Side-chain replacements in a minibinder against a Streptomyces DUF3024 protein

The target is a DUF3024 domain-containing protein from Streptomyces.

Target sequence: MKATQATRPSAATKPVRWAADTVATMREGARLRLDYSAQSLWRVDRVIDEIRRDGAPYAAVESVLRGFGAYAGEVVVRHSGAEWWETGGEHWLRTPDGRLWDPIEEARRCYAGDGSLRLLCREATR

Starting minibinder sequence: MAEIIVEIAKELYEELVENPIDPETFDIYARIFIAYLELVEDDDEARREINRLSFKMYQAWRKMKRRRRRRR

Here is the predicted structure of the unmutated complex.
């Protein structure tokens, strides 16, 4: 679809699925229990840092990073009442105070060594 | 056709584990798995399985890289 079509934000459902997939994958493949607590994001930050230090090709970890970002976003949703929205395939959160957050991009920044899902969640839930 | 995509993904993973050789081949397989996740996005079972295999592929890459370091 290359035409200039107005893109309106809409409620998003895919990040919830991606978060659930990540919980299942980490339990089965890494013996890592993710319980949607804010505390679990310390472990997520650590795993992303390990992946970064390993120097894995981005293609090999793109879905894992999206999944961790979606998971962190779900933590924010559950602790603040934030809502997922989607515009043109991009997913983001709006917290009740009207601020916008992009935890999936934050996971990518963590992979670049320049972010933290734990800190994003702390700031988003204040 | 989600079942066929899952079967192919399993075969690609097994080939990679048995013959993890060069970074370019690994990158191609990783990109194929990204495409497969998009193709099965609406099938919960297939999506979950492809996601699991993708993580195992990363773990295989890590093991291969550690073996290379130890030999040096």

Every structure and binding effect described here is a computational prediction, not a measurement.

Ala30Arg+Glu41Leu+Asp42Pro+Asp44Thr yields a binder predicted to grip the target far less firmly than the starting design, which remains the current lead. No reliable complex emerges. The binder's loop residues Glu41 and Asp42 both form salt bridges with target Arg17 in the lead, and losing these charges may contribute.

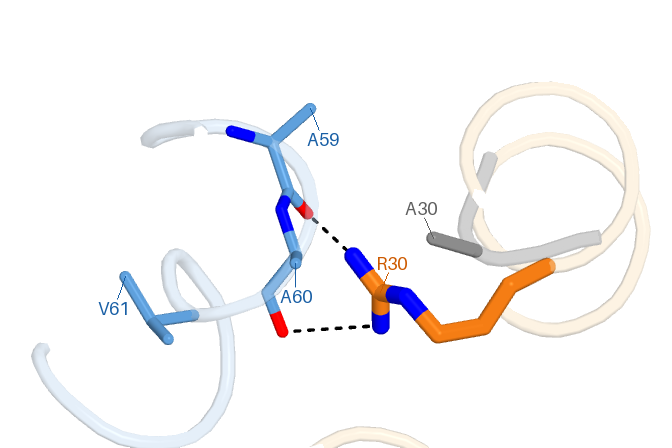
Ala30Arg is shown near target Ala59, Ala60 and Val61, with the old side chain gray, the new one orange and target residues blue. Only one of the repeated predictions is pictured each time, with dashes for its possible hydrogen bonds; some don't hold up in repeat predictions, and the text doesn't count them.

The set Leu37Phe+Arg48Gln+Phe55Tyr+Trp61Pro is predicted to underperform the current lead by a wide margin. Its placement is uncertain. Proline removes the ring that lies along target residues 54 to 57 and may also distort the binder's third helix.

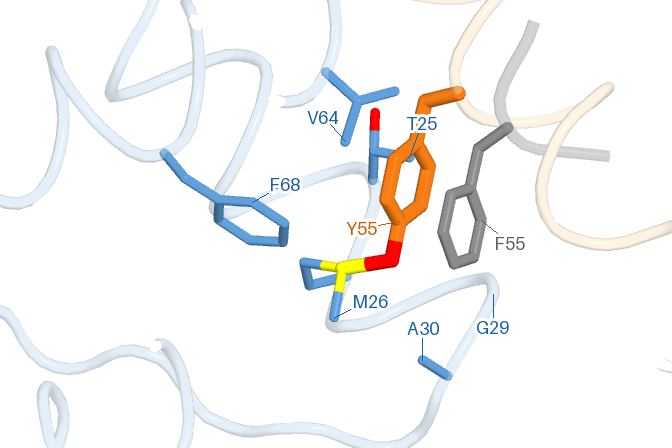
Phe55Tyr is shown with target Thr25, Met26, Gly29 and Val64.

With Ala30Val+Leu37Ile+Arg47Ala+Tyr58Leu, predicted binding worsens sharply. Again there is no trustworthy structure to inspect. Alanine cannot reproduce the salt bridge from binder Arg47 to target Asp21, nor leucine the hydrogen bond from binder Tyr58 to target Asp54.

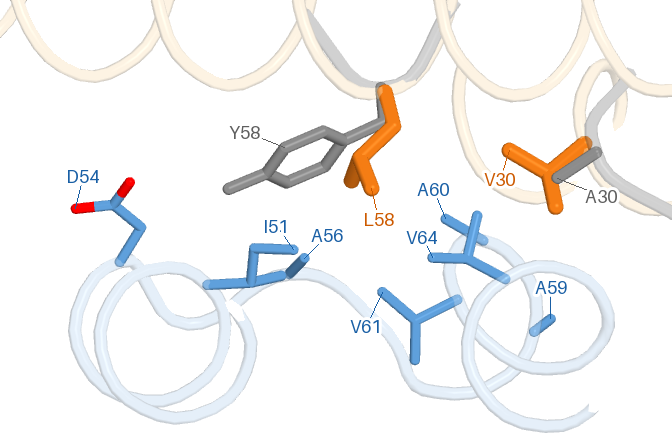
Tyr58Leu and Ala30Val are shown with target Ile51, Asp54, Ala59 and Ala60.

In the Ala30Gly+Arg52Leu+Phe55Trp+Arg62Lys candidate, the binder's modelled hold on the target is stronger. Trp55 keeps the phenylalanine's contacts with target Thr25, Met26, Gly29, Ala30 and Val64, reaches Val47 and hydrogen-bonds to the Gly29 backbone. The larger ring, with its NH donor, appears to suit this mostly nonpolar pocket. Lys62 forms a salt bridge with target Glu50, Leu52 rests against target Glu28, and Gly30 only grazes the surface. Their contributions cannot be separated, and all four carry forward as the current lead.

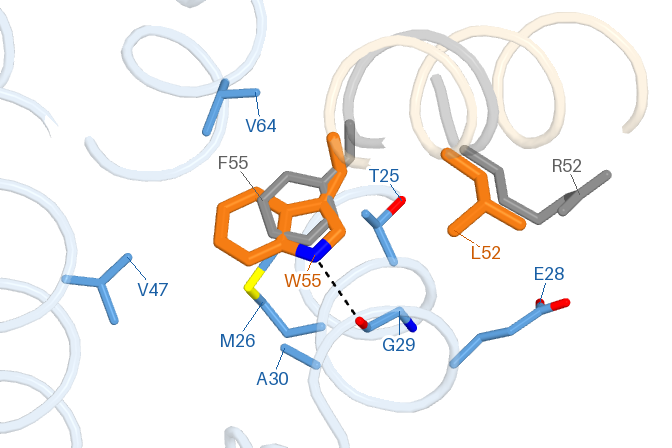
Phe55Trp and Arg52Leu are shown with target Met26, Glu28, Gly29, Val47 and Val64.

Arg47Leu+Leu52Ile+Tyr58Phe+Lys62Met gives a binder expected to grip far less firmly than the current lead. No dependable binding arrangement is found. The replacements remove the groups that pair with target Asp21, Glu50 and Asp54, which suggests that nonpolar bulk is a poor substitute beside these acids.

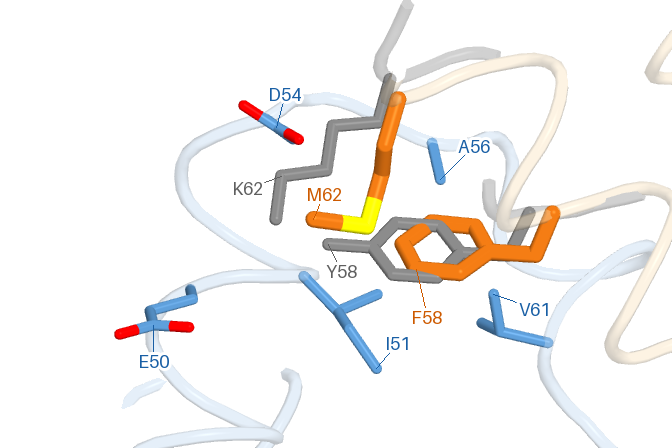
Tyr58Phe and Lys62Met are shown with target Glu50, Ile51 and Asp54.

The set Gly30Phe+Asp42Gly+Arg48His+Lys62Val falls below the current lead in predicted binding. Phe30 covers target Pro57, Ala59 and Ala60, and His48 hydrogen-bonds to target Glu28. However, binder positions 42, 48 and 62 give up their salt bridges to target Arg17, Asp21 and Glu50, possibly outweighing those gains.

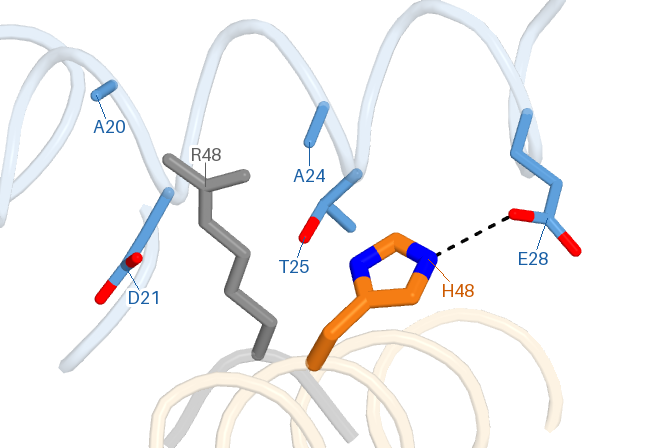
Arg48His is shown with target Asp21, Ala24 and Glu28.

With Gly30Arg+Leu37Met+Glu41Met+Leu52Asn, computed binding becomes much worse than the current lead's. Arg30 pairs with target Glu62 and Asn52 hydrogen-bonds to target Thr25. Met41 lies against target Lys14, Arg17 and Trp18 but lacks the glutamate's salt bridge and hydrogen bond, while Trp55 no longer reaches target Val47. These losses may matter more than the new polar contacts.

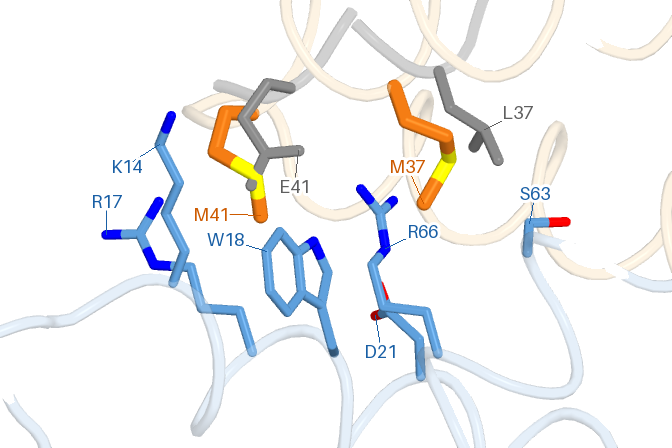
Glu41Met and Leu37Met are shown with target Lys14, Arg17, Trp18 and Arg66.

In the Asp27Arg+Leu52Glu+Ser54Ala+Lys65Glu candidate, the predicted hold is weaker than the current lead's. Arg27 meets target Ala59, but binder positions 54 and 65 lose hydrogen bonds to target Ser63 and the Asp54 backbone. The new glutamates also sit near target Glu28 and Asp54, where repulsion is plausible.

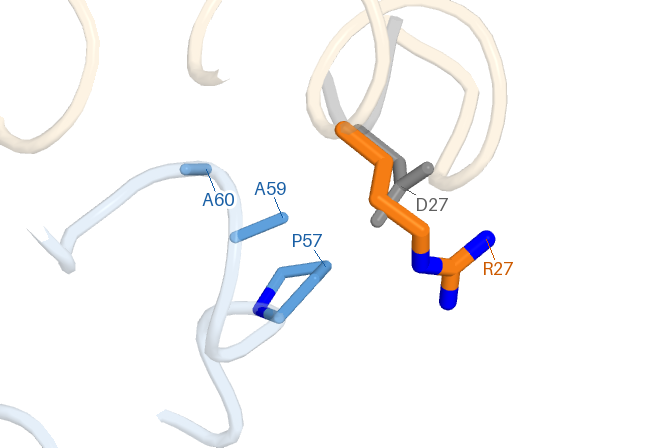
Asp27Arg is shown with target Pro57, Ala59 and Ala60.

Asp27Glu+Arg31Glu+Leu37Arg+Arg48Thr yields a binder predicted to grip about as firmly as the current lead, which is retained. Arg37 gains a salt bridge to target Glu62 and a hydrogen bond to target Ser63, but approaches the like charge of target Arg66. Thr48 loses the bridge to target Asp21, so gains and costs may cancel.

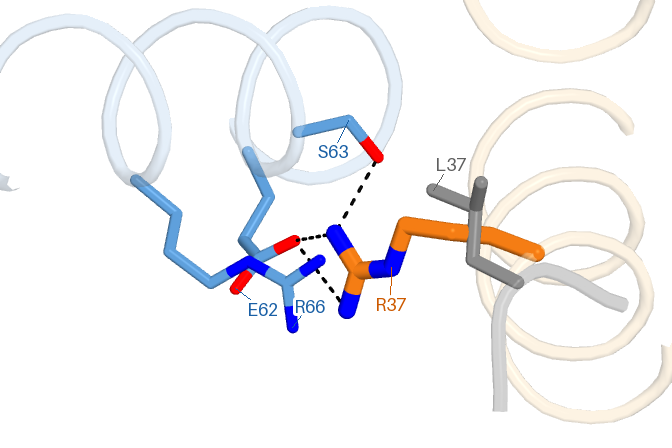
Leu37Arg is shown with target Glu62, Ser63 and Arg66.

The set Leu52Tyr+Ser54Gly+Tyr58Met+Lys62Leu is computed to bind far less well than the current lead. Met58 still touches target Ile51 and Val61 but loses the tyrosine's contact with target Ala56 and its hydrogen bond to target Asp54. Leu62 cannot pair with target Glu50, and Gly54 loses the bond to target Ser63. New salt bridges from binder Arg66 and Arg69 to target Asp54 apparently do not compensate.

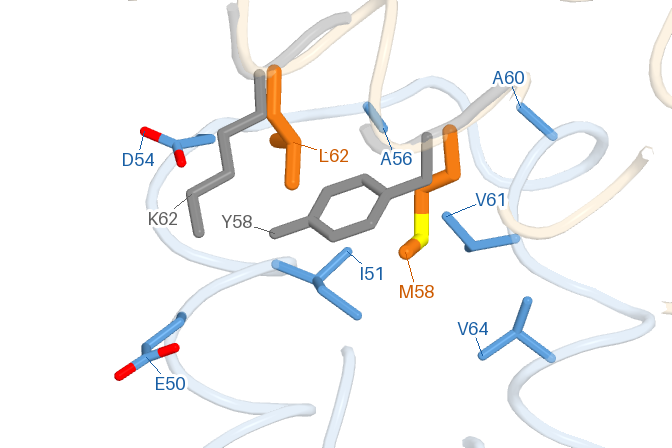
Tyr58Met and Lys62Leu are shown with target Glu50, Ile51, Asp54 and Val61.

With Asp27His+Leu52Tyr+Ser54Gly+Lys65Tyr, predicted binding worsens relative to the current lead. Tyr52 spreads across target Thr25, Glu28 and Gly29, and His27 meets target Ala59. Binder positions 54 and 65 again lose their hydrogen bonds, however, and a flexible glycine may destabilize the third helix.

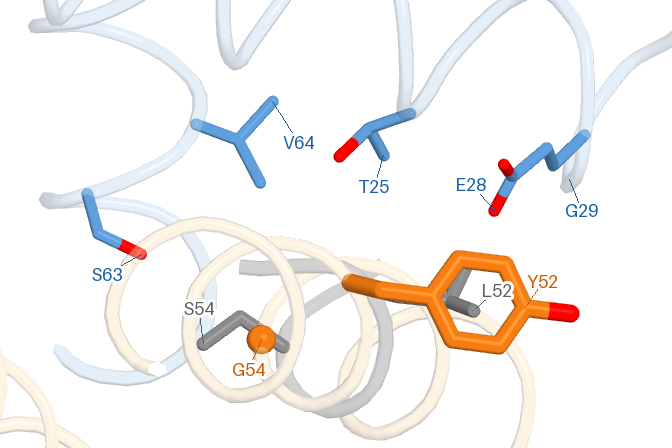
Leu52Tyr and Ser54Gly are shown with target Thr25, Glu28, Gly29 and Ser63.

In the Phe26Met+Gly30Val+Leu52Tyr+Tyr58Ala candidate, the modelled hold is much weaker than the current lead's. Met26, Val30 and Tyr52 all find surface to rest on. Ala58 is too short to reach target Ile51, Asp54 or Ala56, probably leaving the tyrosine's site unfilled.

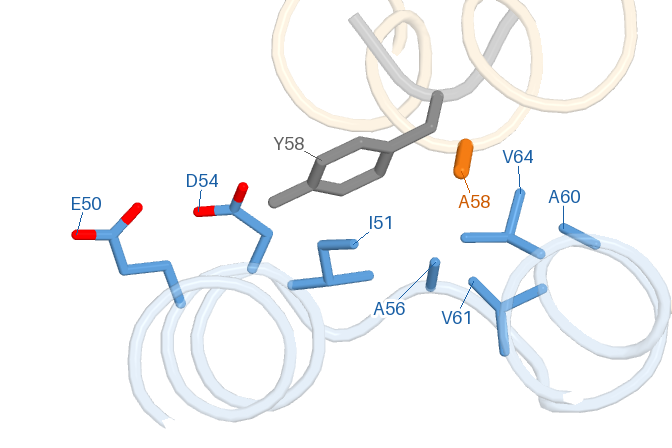
Tyr58Ala is shown with target Ile51, Asp54, Ala56 and Val61.

Ile34Arg+Asn51Gln+Leu52Ile+Ser54Ala gives a binder expected to grip about as firmly as the current lead, and is not carried forward. Arg34 pairs with target Glu62 but lies near the positive target Arg66. Gln51 trades a hydrogen bond with target Asp21 for one with target Ser63, perhaps making up for the bond lost at binder position 54.

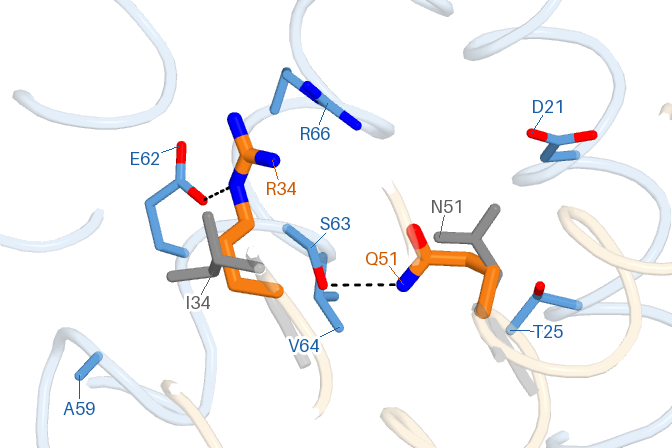
Asn51Gln and Ile34Arg are shown with target Asp21, Glu62, Ser63 and Arg66.

The set Phe26Ser+Ile34Trp+Leu52Asn+Lys65Val is predicted to underperform the current lead. Trp34 lies across target Glu62, Ser63 and Arg66, and Asn52 hydrogen-bonds to target Thr25 and Glu28. The cost may arise at the target's loop and the helix end before it, where Ser26 only brushes target Pro57 and Val65 cannot bond to the target Asp54 backbone.

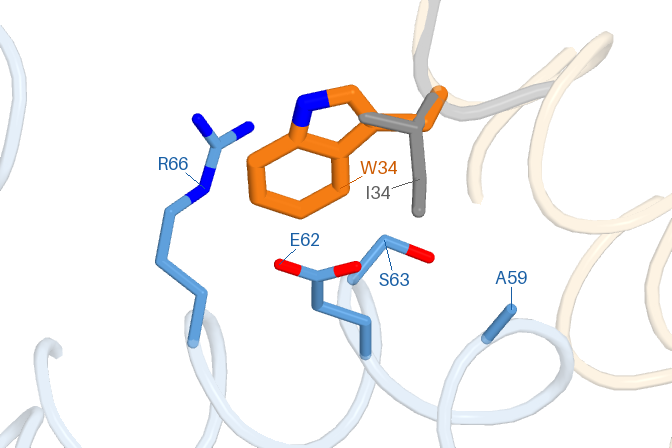
Ile34Trp is shown with target Glu62, Ser63 and Arg66.

With Pro23Glu+Leu37Met+Asn51His+Arg69Glu, predicted binding improves, and this candidate becomes the current lead. Where Asn51 hydrogen-bonds to target Asp21, His51 nestles among target Asp21, Thr22, Thr25 and Ser63, bonding to Thr25 and the Ser63 backbone. Its flat ring, with two polar nitrogens, seems suited to spanning these two target helices. Glu23 and Met37 make only glancing contact and Glu69 nothing persistent, so His51 is a plausible contributor, although it is not tested alone.

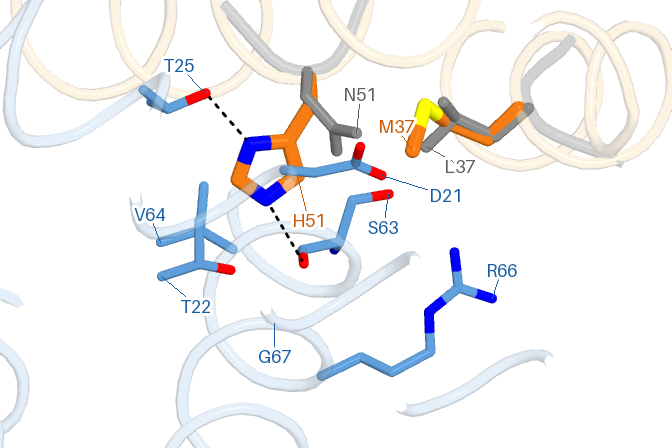
Asn51His and Leu37Met are shown with target Asp21, Thr22, Thr25, Ser63 and Arg66.

In the Ile34Asn+Arg48Lys+His51Asn+Trp61Phe candidate, the computed hold is essentially unchanged, and the current lead stays. Lys48 loses the salt bridge to target Asp21, while Phe61 still covers target residues 54 to 57. Asn51 hydrogen-bonds to target Thr25 and the Asp21 backbone, and Asn34 to target Glu62 and the Ala59 backbone. These bonds may offset the losses, and histidine appears dispensable in this combination.

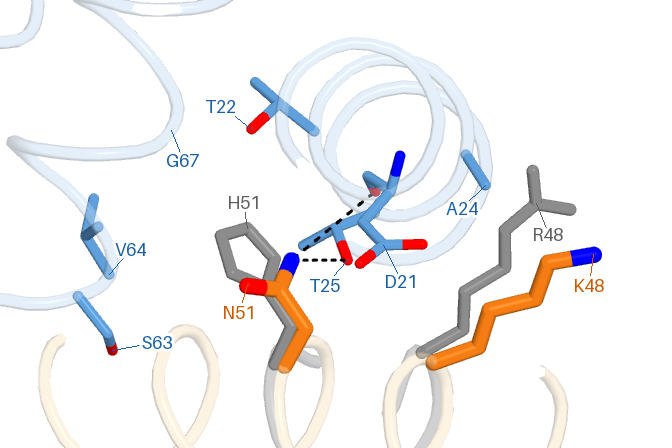
His51Asn and Arg48Lys are shown with target Asp21, Thr25 and Ser63.

Arg31Glu+Arg48Leu+Ser54Gly+Arg66Thr yields a binder predicted to grip less firmly than the current lead. Leu48 touches target Asp21 and Ala24 without a complementary charge, and Thr66 loses the arginine's salt bridge to target Glu50. Binder His51 also loses contact with target Ser63. Fewer polar links and a glycine within the helix could both contribute.

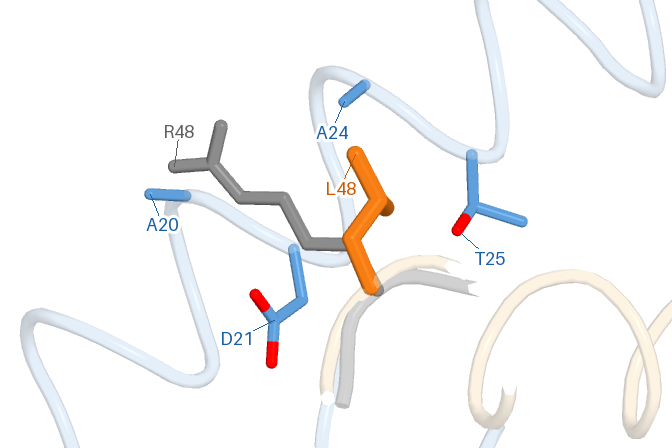
Arg48Leu is shown with target Asp21 and Ala24.

The design with the best predicted binding differs from the start by Pro23Glu+Ala30Gly+Leu37Met+Asn51His+Arg52Leu+Phe55Trp+Arg62Lys+Arg69Glu, and its interface is modelled with confidence.

Final sequence: MAEIIVEIAKELYEELVENPIDEETFDIYGRIFIAYMELVEDDDEARREIHLLSWKMYQAWKKMKRRRERRR

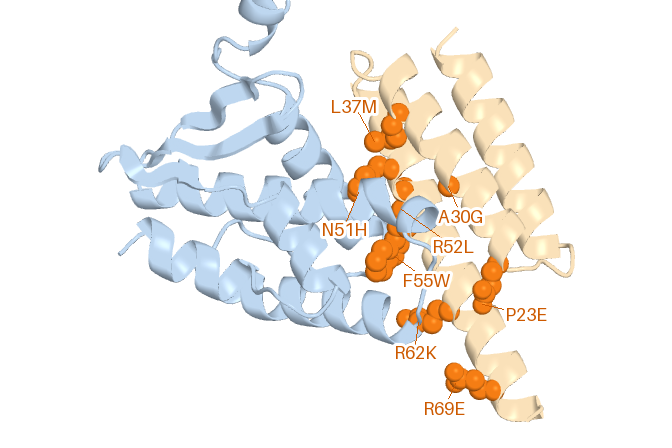
The final complex is shown with the target pale blue, the binder pale orange and side chains that differ from the start as orange spheres.

Because replacements come in groups, preferences at single positions are inferences. The predictions favor an aromatic face on the binder's third helix: Trp55 in the pocket containing target Met26, Val47 and Val64, Tyr58 against target Ile51 and Val61 with a hydrogen bond to Asp54, and tryptophan or phenylalanine at position 61 over the target's loop. Binder position 51 suits a hydrogen-bonding side chain, histidine in the best design, while Phe26, Ile34 and Leu52 add nonpolar contact.

Around this face, the predictions favor complementary charges: binder Glu41 and Asp42 for target Arg17, binder Arg47 for target Asp21, and binder Lys62, Lys65 and Arg66 near target Glu50 and Asp54. Binder positions 34, 37 and 48 tolerate some variation. The changes to avoid are those seen only in candidates with weaker predicted binding, notably replacing Tyr58, removing the favored charge at binder position 41, 47, 62 or 65, enlarging position 30 beyond alanine, and putting glycine or proline into the third helix.